User: The target is UPF0102 protein H0V00_01605, from the Terrabacteria group: MTRTARQGLGAAGERLARRHLEEQGFTFLAANWRYAGGELDLVMRDGDVLIFVEVKTRRGERLGAAEESLTPVQAGRLLRAAQLFLAARPEFADTFWRIDLMAITLGPSGAVSRLTHIPNAVQSP

The starting design is a 67-residue minibinder: MERDREILAEAARRYPGRVRARSRGRELTYTPAEILAAQQPRVRLRAGGLVVHFLLPRGHVVEAIIP

Backbone model:
Amino acid sequence: MTRTARQGLGAAGERLARRHLEEQGFTFLAANWRYAGGELDLVMRDGDVLIFVEVKTRRGERLGAAEESLTPVQAGRLLRAAQLFLAARPEFADTFWRIDLMAITLGPSGAVSRLTHIPNAVQSP
Amino acid sequence: MERDREILAEAARRYPGRVRARSRGRELTYTPAEILAAQQPRVRLRAGGLVVHFLLPRGHVVEAIIP
Repeated sequence: MTRTARQGLGAAGERLARRHLEEQGFTFLAANWRYAGGELDLVMRDGDVLIFVEVKTRRGERLGAAEESLTPVQAGRLLRAAQLFLAARPEFADTFWRIDLMAITLGPSGAVSRLTHIPNAVQSP
Repeated sequence: MERDREILAEAARRYPGRVRARSRGRELTYTPAEILAAQQPRVRLRAGGLVVHFLLPRGHVVEAIIP
């Protein structure tokens, strides 16, 4: 897969993840947030809880265990990025927060073939 | 916060039994030691005890009162 195709796939997955979460009643705060070496795909809100969403997207017929889980390295990166976001946004100092994983498989047409949402995929301190 | 966990650690020593908690209208029970181990515990002192909020593994916020 080319670099441009990979960038397009990720962007499509993030748009679909955002739409799905908005349909579930979440509100959108930010996408593709980058600051001080931290990166967050999607930042949403579910009532009083701030949700940092990692989006893993691929083409194919099914998701594997790797796409539906986070390695310790991935989890550490997300925790650091979440903490940077919170430090940069003092309005959220007293807000509960969590990190979710969304795994999306796209079919040949670009439609969602499978979507898995794992709430609280990374334990916060 | 570090202060919140310090307060909970003392409460867990004083009150080892289970306390009532609520999440989205459901009634649950926890020991203060279990609450101390939870994600993001926040403690406020109120008349009648400590009011604690914390995050469940499934990502929902819970309120408990420790006498």

Where does it sit on the target?

Model: All structures and outcomes here are computed rather than measured, with each change in binding reflecting how a structure prediction model rates that variant's interface.

The binder covers the target's stretch from D94 to R98, where a loop runs into a strand, and its C-terminal loop from N120 to P125. Binder residues Q40, R42, H53 and V61 gather around the target's F96. The binder's Q39 hydrogen-bonds to target N120 and S124, and its Q40 to target W97, S124 and P125. Backbone hydrogen bonds also link binder L56 and P57 to target N120, and binder G59 to target R98.

User: What does R42F+G59A do to the starting design?

Model: The modelled interface deteriorates sharply, leaving no reliable pose. Binder R42, in strand 3, normally hydrogen-bonds to the target's D94 backbone while resting against F96. A phenylalanine side chain cannot make that bond, and alanine at binder position 59 may crowd the backbone link to target R98. Either swap could be responsible. The start remains the working design, the best so far and the base for the next step.

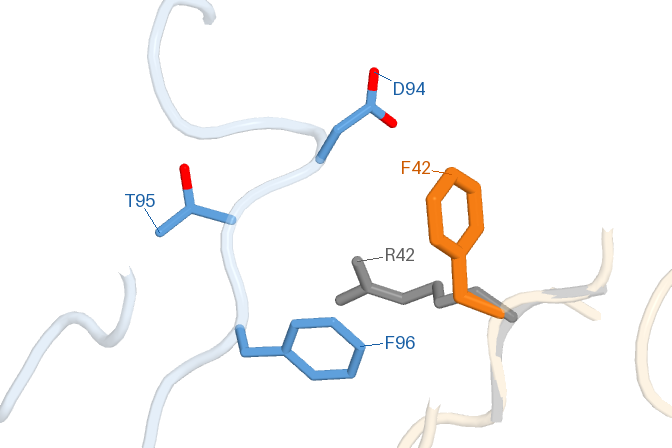
R42F is overlaid on the earlier pose, with the old side chain gray, the new one orange, and target D94, T95 and F96 blue. Only one of the repeated predictions is pictured each time, with dashes for its possible hydrogen bonds; the text follows the consensus of the predictions, so the two can differ.

User: How about Q39S+V61Q?

Model: By the model, this variant is far less likely to bind, and it is dropped. With no trustworthy pose, the reasons are inferences: serine may be too short to reach target N120 and S124 from the binder's loop, while glutamine puts a polar amide where binder V61 offers a nonpolar surface to target F96.

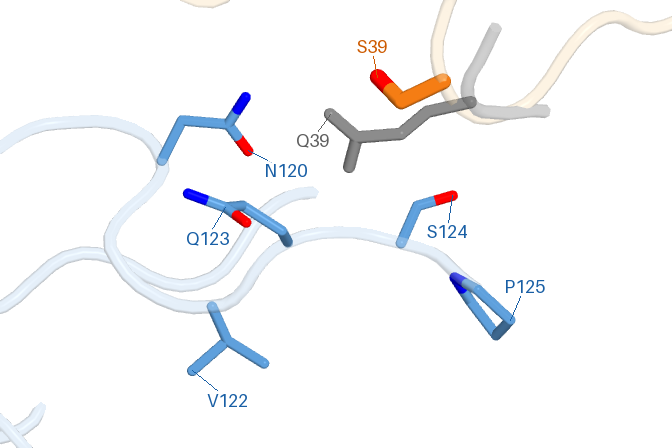
Q39S is shown beside target N120, Q123 and S124.

User: What happens with A38M alone?

Model: The modelled interface improves, and A38M joins the working design. This loop position lies next to binder Q39, but neither alanine nor methionine keeps a steady contact with the target, so direct contacts do not explain the gain. An effect on the loop's shape is one possibility.

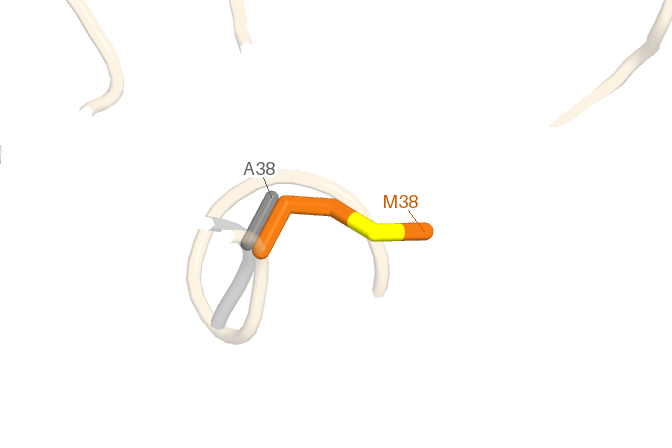
A38M is shown with no target residue near enough to draw.

User: And its neighbour, A37R?

Model: That swap is predicted to be neutral and is not kept. Position 37, in the binder's second helix, has no lasting contact with the target as either residue. A hydrogen bond that the working design makes from R42 to the target's T95 backbone disappears, at no evident cost.

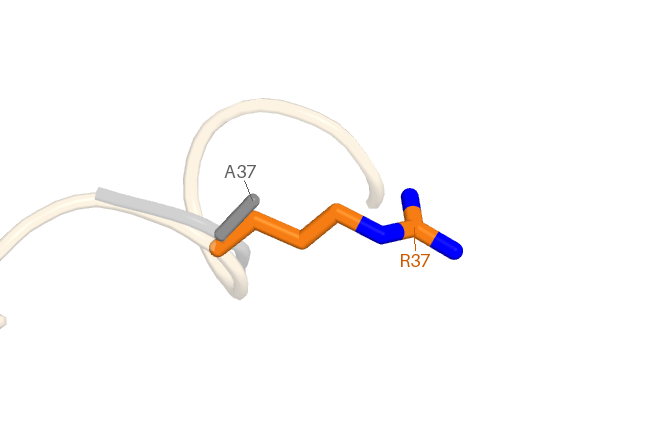
A37R appears without any target residue in drawing range.

User: What comes of Q39T+R42M?

Model: The pair is predicted to be strongly deleterious, and the binder can no longer be placed with confidence. Threonine is shorter than glutamine and branches near the backbone, so it may miss target N120 and S124. Methionine could still lie against target F96, but it lacks arginine's donors for the backbone of D94 and T95. The working design stays as it is.

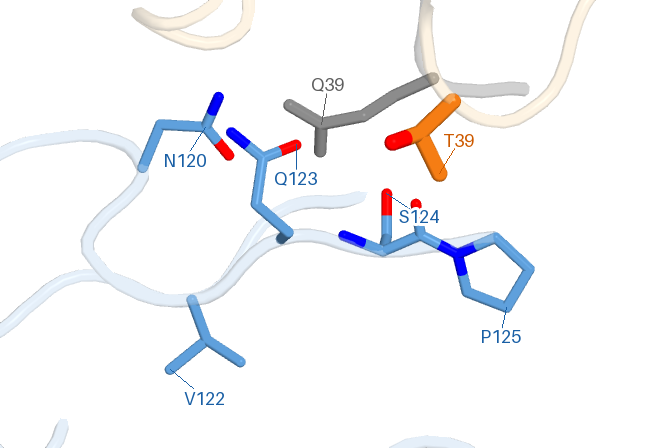
Q39T is laid onto the earlier pose near target N120, Q123 and S124.

User: What about Q39R+F54Y?

Model: Binding becomes much less likely by the model, which finds no dependable pose, so neither swap is kept. Arginine can donate hydrogen bonds, but it is longer than glutamine and charged, which may fit poorly by target N120 and S124. Binder F54, in strand 4, only grazes target F96, and the effect of adding a hydroxyl there cannot be separated out.

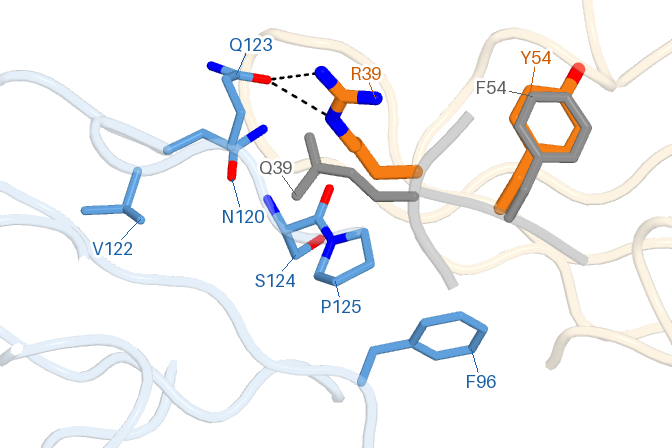
Q39R+F54Y is shown with target F96, N120, Q123 and S124.

User: And Q39M+F54Y?

Model: The modelled interface deteriorates severely, with no settled pose, and the pair is discarded. Methionine has roughly glutamine's reach but no amide to bond with target N120 and S124. That suggests length alone is insufficient, although F54Y is present in this step and the previous one and could contribute to both losses.

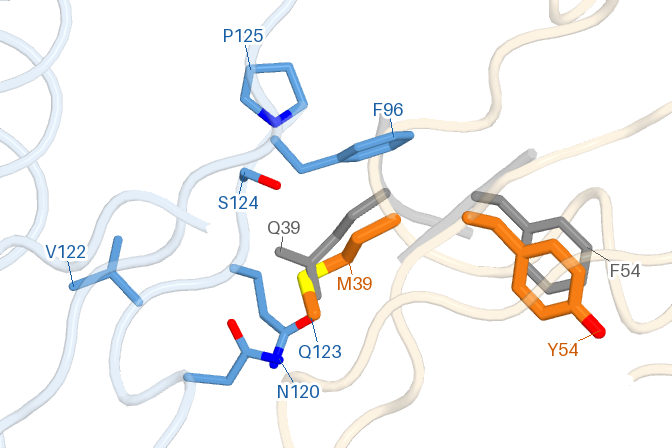
Q39M+F54Y appears alongside target F96, N120, Q123 and S124.

User: How does R42K+L55E fare?

Model: It is predicted to be highly deleterious and is set aside, with no convincing pose to inspect. Lysine keeps the charge of binder R42 but lacks the broad guanidinium group suited to bonding the backbone of target D94 and T95. Binder L55, in strand 4, lightly brushes target F96, W97, R98 and N120. A carboxylate there might be poorly solvated or unsettle the strand.

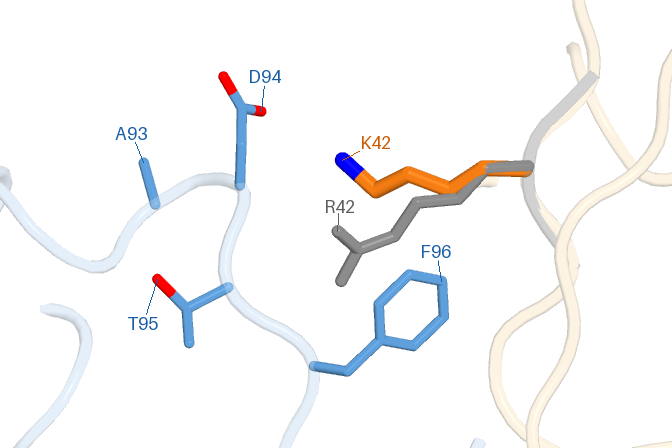
R42K is superimposed on the earlier pose beside target A93, D94, T95 and F96.

User: What does R5S+R42N give?

Model: A design far less likely to bind, by the model, so nothing carries forward. Binder R5, in the first helix, only skims target P125, whereas binder R42 both bonds to the target's backbone and leans on its F96. Asparagine is probably too short for that double role, but the variant has no reliable pose and the swaps are not separated.

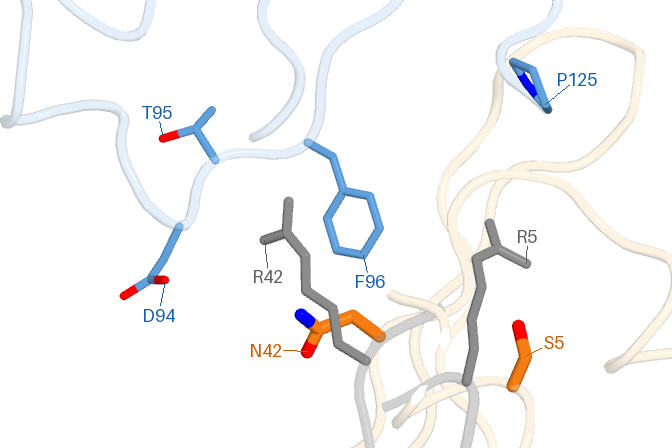
R5S+R42N is shown with target D94, T95, F96 and P125.

User: What is the result of P57N+G59M?

Model: The modelled interface deteriorates greatly, the binder's placement becomes uncertain, and the pair is dropped. Binder P57 and G59 reach target N120 and R98 through their backbones, yet their identity can still matter. Proline restricts a loop's shape, and glycine permits close approach and unusual backbone angles. Replacing either might pull those bonds out of line.

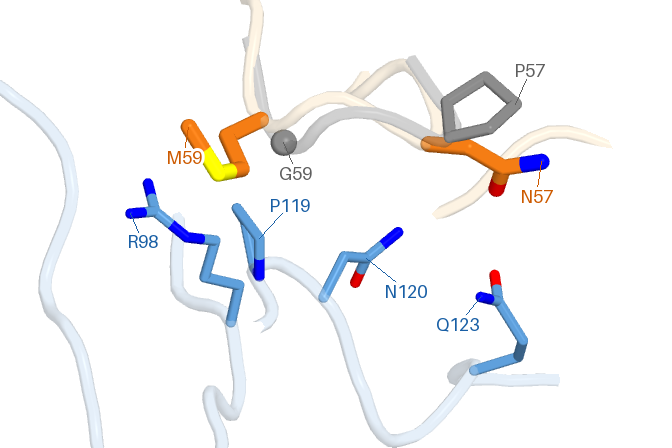
P57N+G59M is drawn near target R98, P119, N120 and Q123.

User: And Q39Y+L55F?

Model: These swaps are predicted to be severely deleterious and are not adopted. No credible pose emerges. Tyrosine puts a bulky, rigid ring where the binder's flexible glutamine meets target N120, Q123 and S124, and phenylalanine enlarges a residue already bordering target F96 and W97. Crowding at either place is plausible.

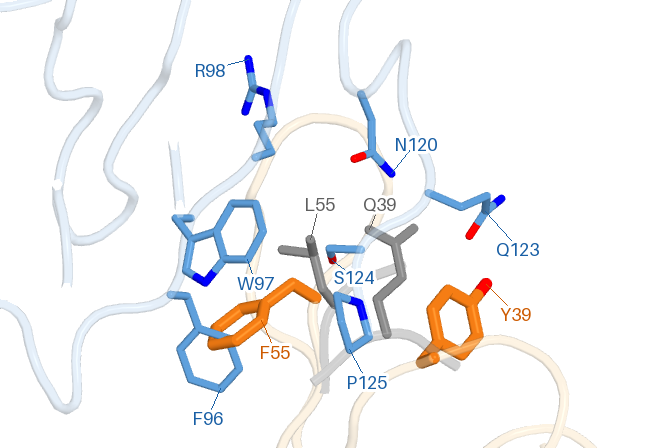
Q39Y+L55F is overlaid on the earlier pose among target F96, W97, R98, N120 and S124.

User: What does Q39N do by itself?

Model: It makes the design much less likely to bind, by the model, and Q39 stays. Here the loss of a reliable pose belongs to a single swap. Asparagine retains the amide but is one methylene shorter, which suggests that the polar group needs glutamine's full reach to meet target N120 and S124.

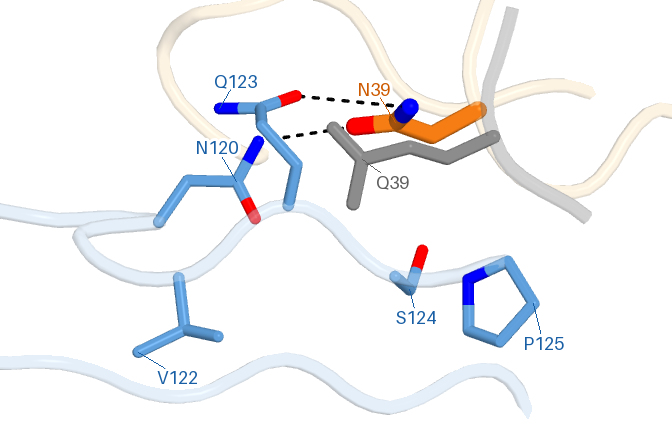
Q39N is shown next to target N120, Q123 and S124.

User: How about Q39E+R42K?

Model: The modelled interface deteriorates, though less drastically than with Q39N, and the working design is unchanged. Binder E39 matches glutamine's length and still hydrogen-bonds to target N120 and S124 while lying against Q123, supporting the idea that reach matters. Binder K42 stays against target F96 but loses the bonds to D94 and T95. The backbone bond between binder Q40 and target P125 also goes.

The cost could come from those losses or from the new negative charge. Since a pose survives with K42 here, L55E may have contributed to the larger drop with R42K+L55E.

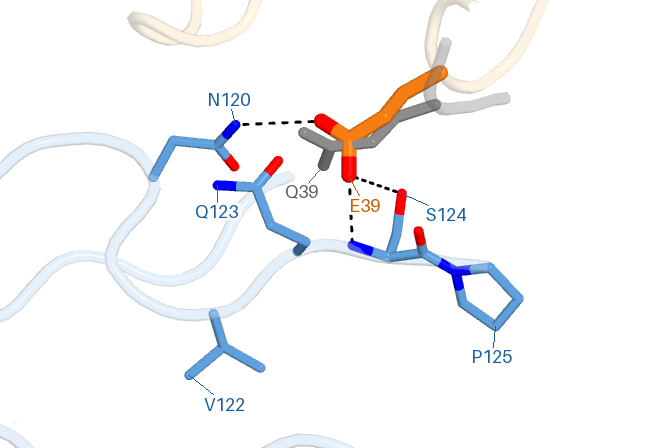
Q39E appears with target N120, Q123, S124 and P125.

User: What happens with L45R+R58E?

Model: The pair is predicted to be beneficial, and both swaps enter the working design. Binder position 45, in strand 3, has no steady target contact before or after. Binder R58, in a loop, lightly touches target P119 and N120, while E58 brushes only P119.

Elsewhere, binder R24 gains a salt bridge with target D46, and binder Q40 loses its backbone bond to target P125. The new bridge may account for the gain, but it arises indirectly and cannot be credited to either swap alone.

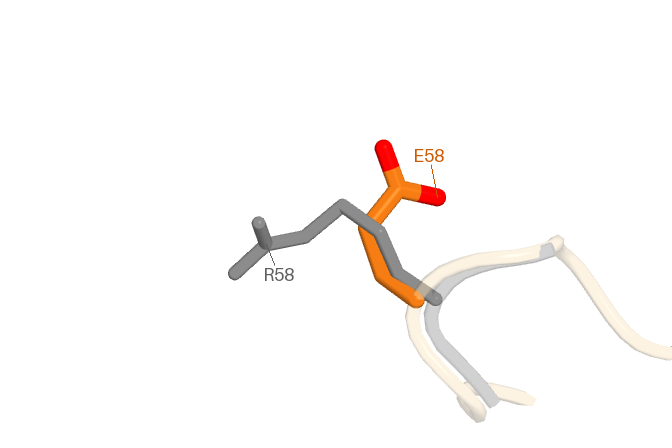
R58E is shown with no target residue close enough to include.

User: What does H53R+L56I do?

Model: The design becomes more likely to bind, by the model, and both swaps in strand 4 are carried forward. Binder R53 keeps histidine's contact with target F96 and adds a salt bridge to target D48. Arginine suits such a spot because its long stem can rest on a ring while its charged tip reaches a carboxylate.

Binder I56 preserves the backbone bond to target N120, while binder R42 loses its bond to target T95. The salt bridge is the likeliest explanation, though no variant isolates H53R.

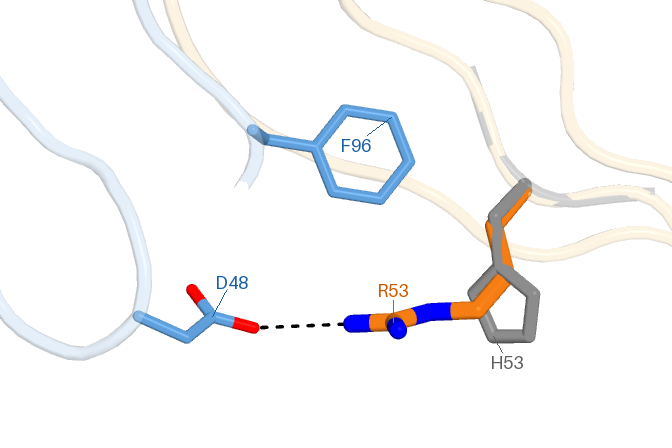
H53R is drawn with target D48 and F96.

User: And A9R?

Model: The modelled interface is essentially unchanged, so A9 stays. Neither side chain at this position in the binder's first helix engages the target consistently, and the added charge apparently finds no partner there.

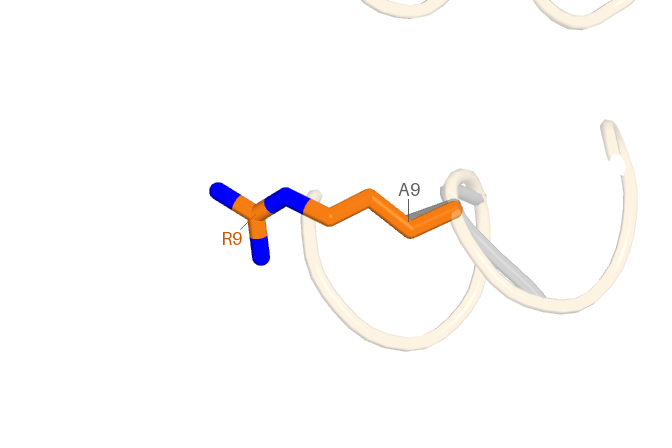
A9R is pictured with no target residue within drawing distance.

User: What about E2R+S23V?

Model: This step is predicted to be neutral, and neither swap is kept. Binder positions 2, in the first helix, and 23, in the first strand, make no stable target contact in either form. The salt bridge from neighbouring binder R24 to target D46 is lost without a clear penalty, which cautions against giving it too much credit for the earlier gain.

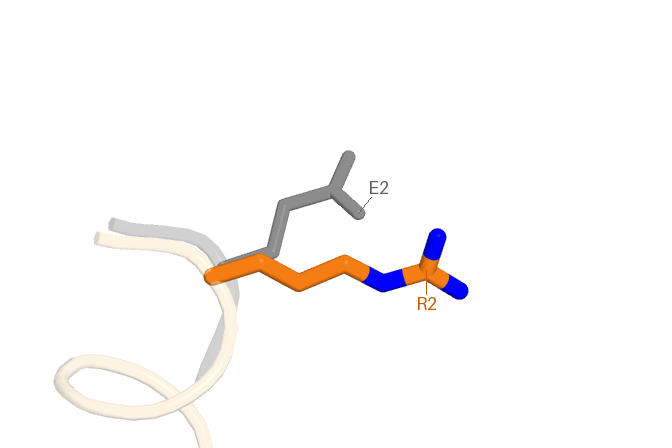
E2R is shown with no target residue near enough to appear.

User: Which design is best overall?

Model: The working design carrying A38M+L45R+H53R+L56I+R58E: MERDREILAEAARRYPGRVRARSRGRELTYTPAEILAMQQPRVRRRAGGLVVRFLIPEGHVVEAIIP

By the model, it is far more likely to bind than the start, and its interface is predicted with confidence.

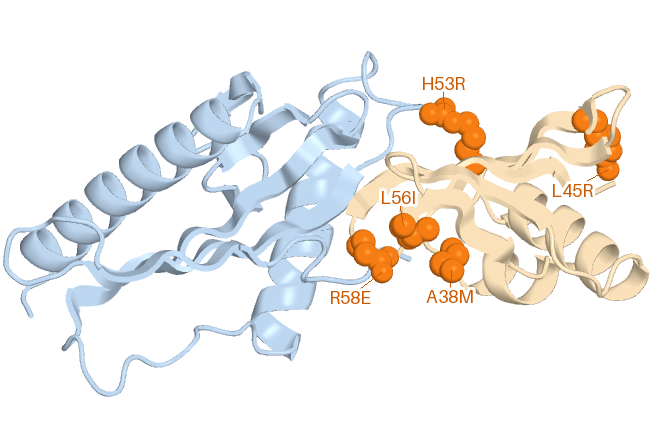
The whole final complex shows the target in pale blue and the binder in pale orange, with side chains that differ from the start as orange spheres.

User: What does this target want from a binder?

Model: The predictions favor a binder that surrounds target F96 and hydrogen-bonds to the nearby backbone and C-terminal loop. The clearest preference is glutamine at binder position 39, a neutral amide long enough to reach target N120 and S124. Every variant replacing it fares worse, although only Q39N does so in isolation. Binder Q40 rests on target F96 and W97 and bonds to W97 and S124, but no swap tests it.

Around target F96, the favored set is binder R42, which also reaches the target's D94 backbone, binder R53, which pairs with target D48, and the binder's nonpolar V61. Binder I56, P57 and G59 supply backbone bonds to target N120 and R98, with proline and glycine probably preserving the needed shape. These preferences rest on paired swaps. The bridge from binder R24 to target D46 looks dispensable, while A38M and L45R+R58E show that predicted gains can come with little direct contact.

The predictions argue against shortening, enlarging or charging binder Q39, replacing R42 or adding bulk at G59. More tentatively, they disfavor polar side chains at binder positions 55 and 61, and they show no benefit from simply adding arginines to the helices away from the target.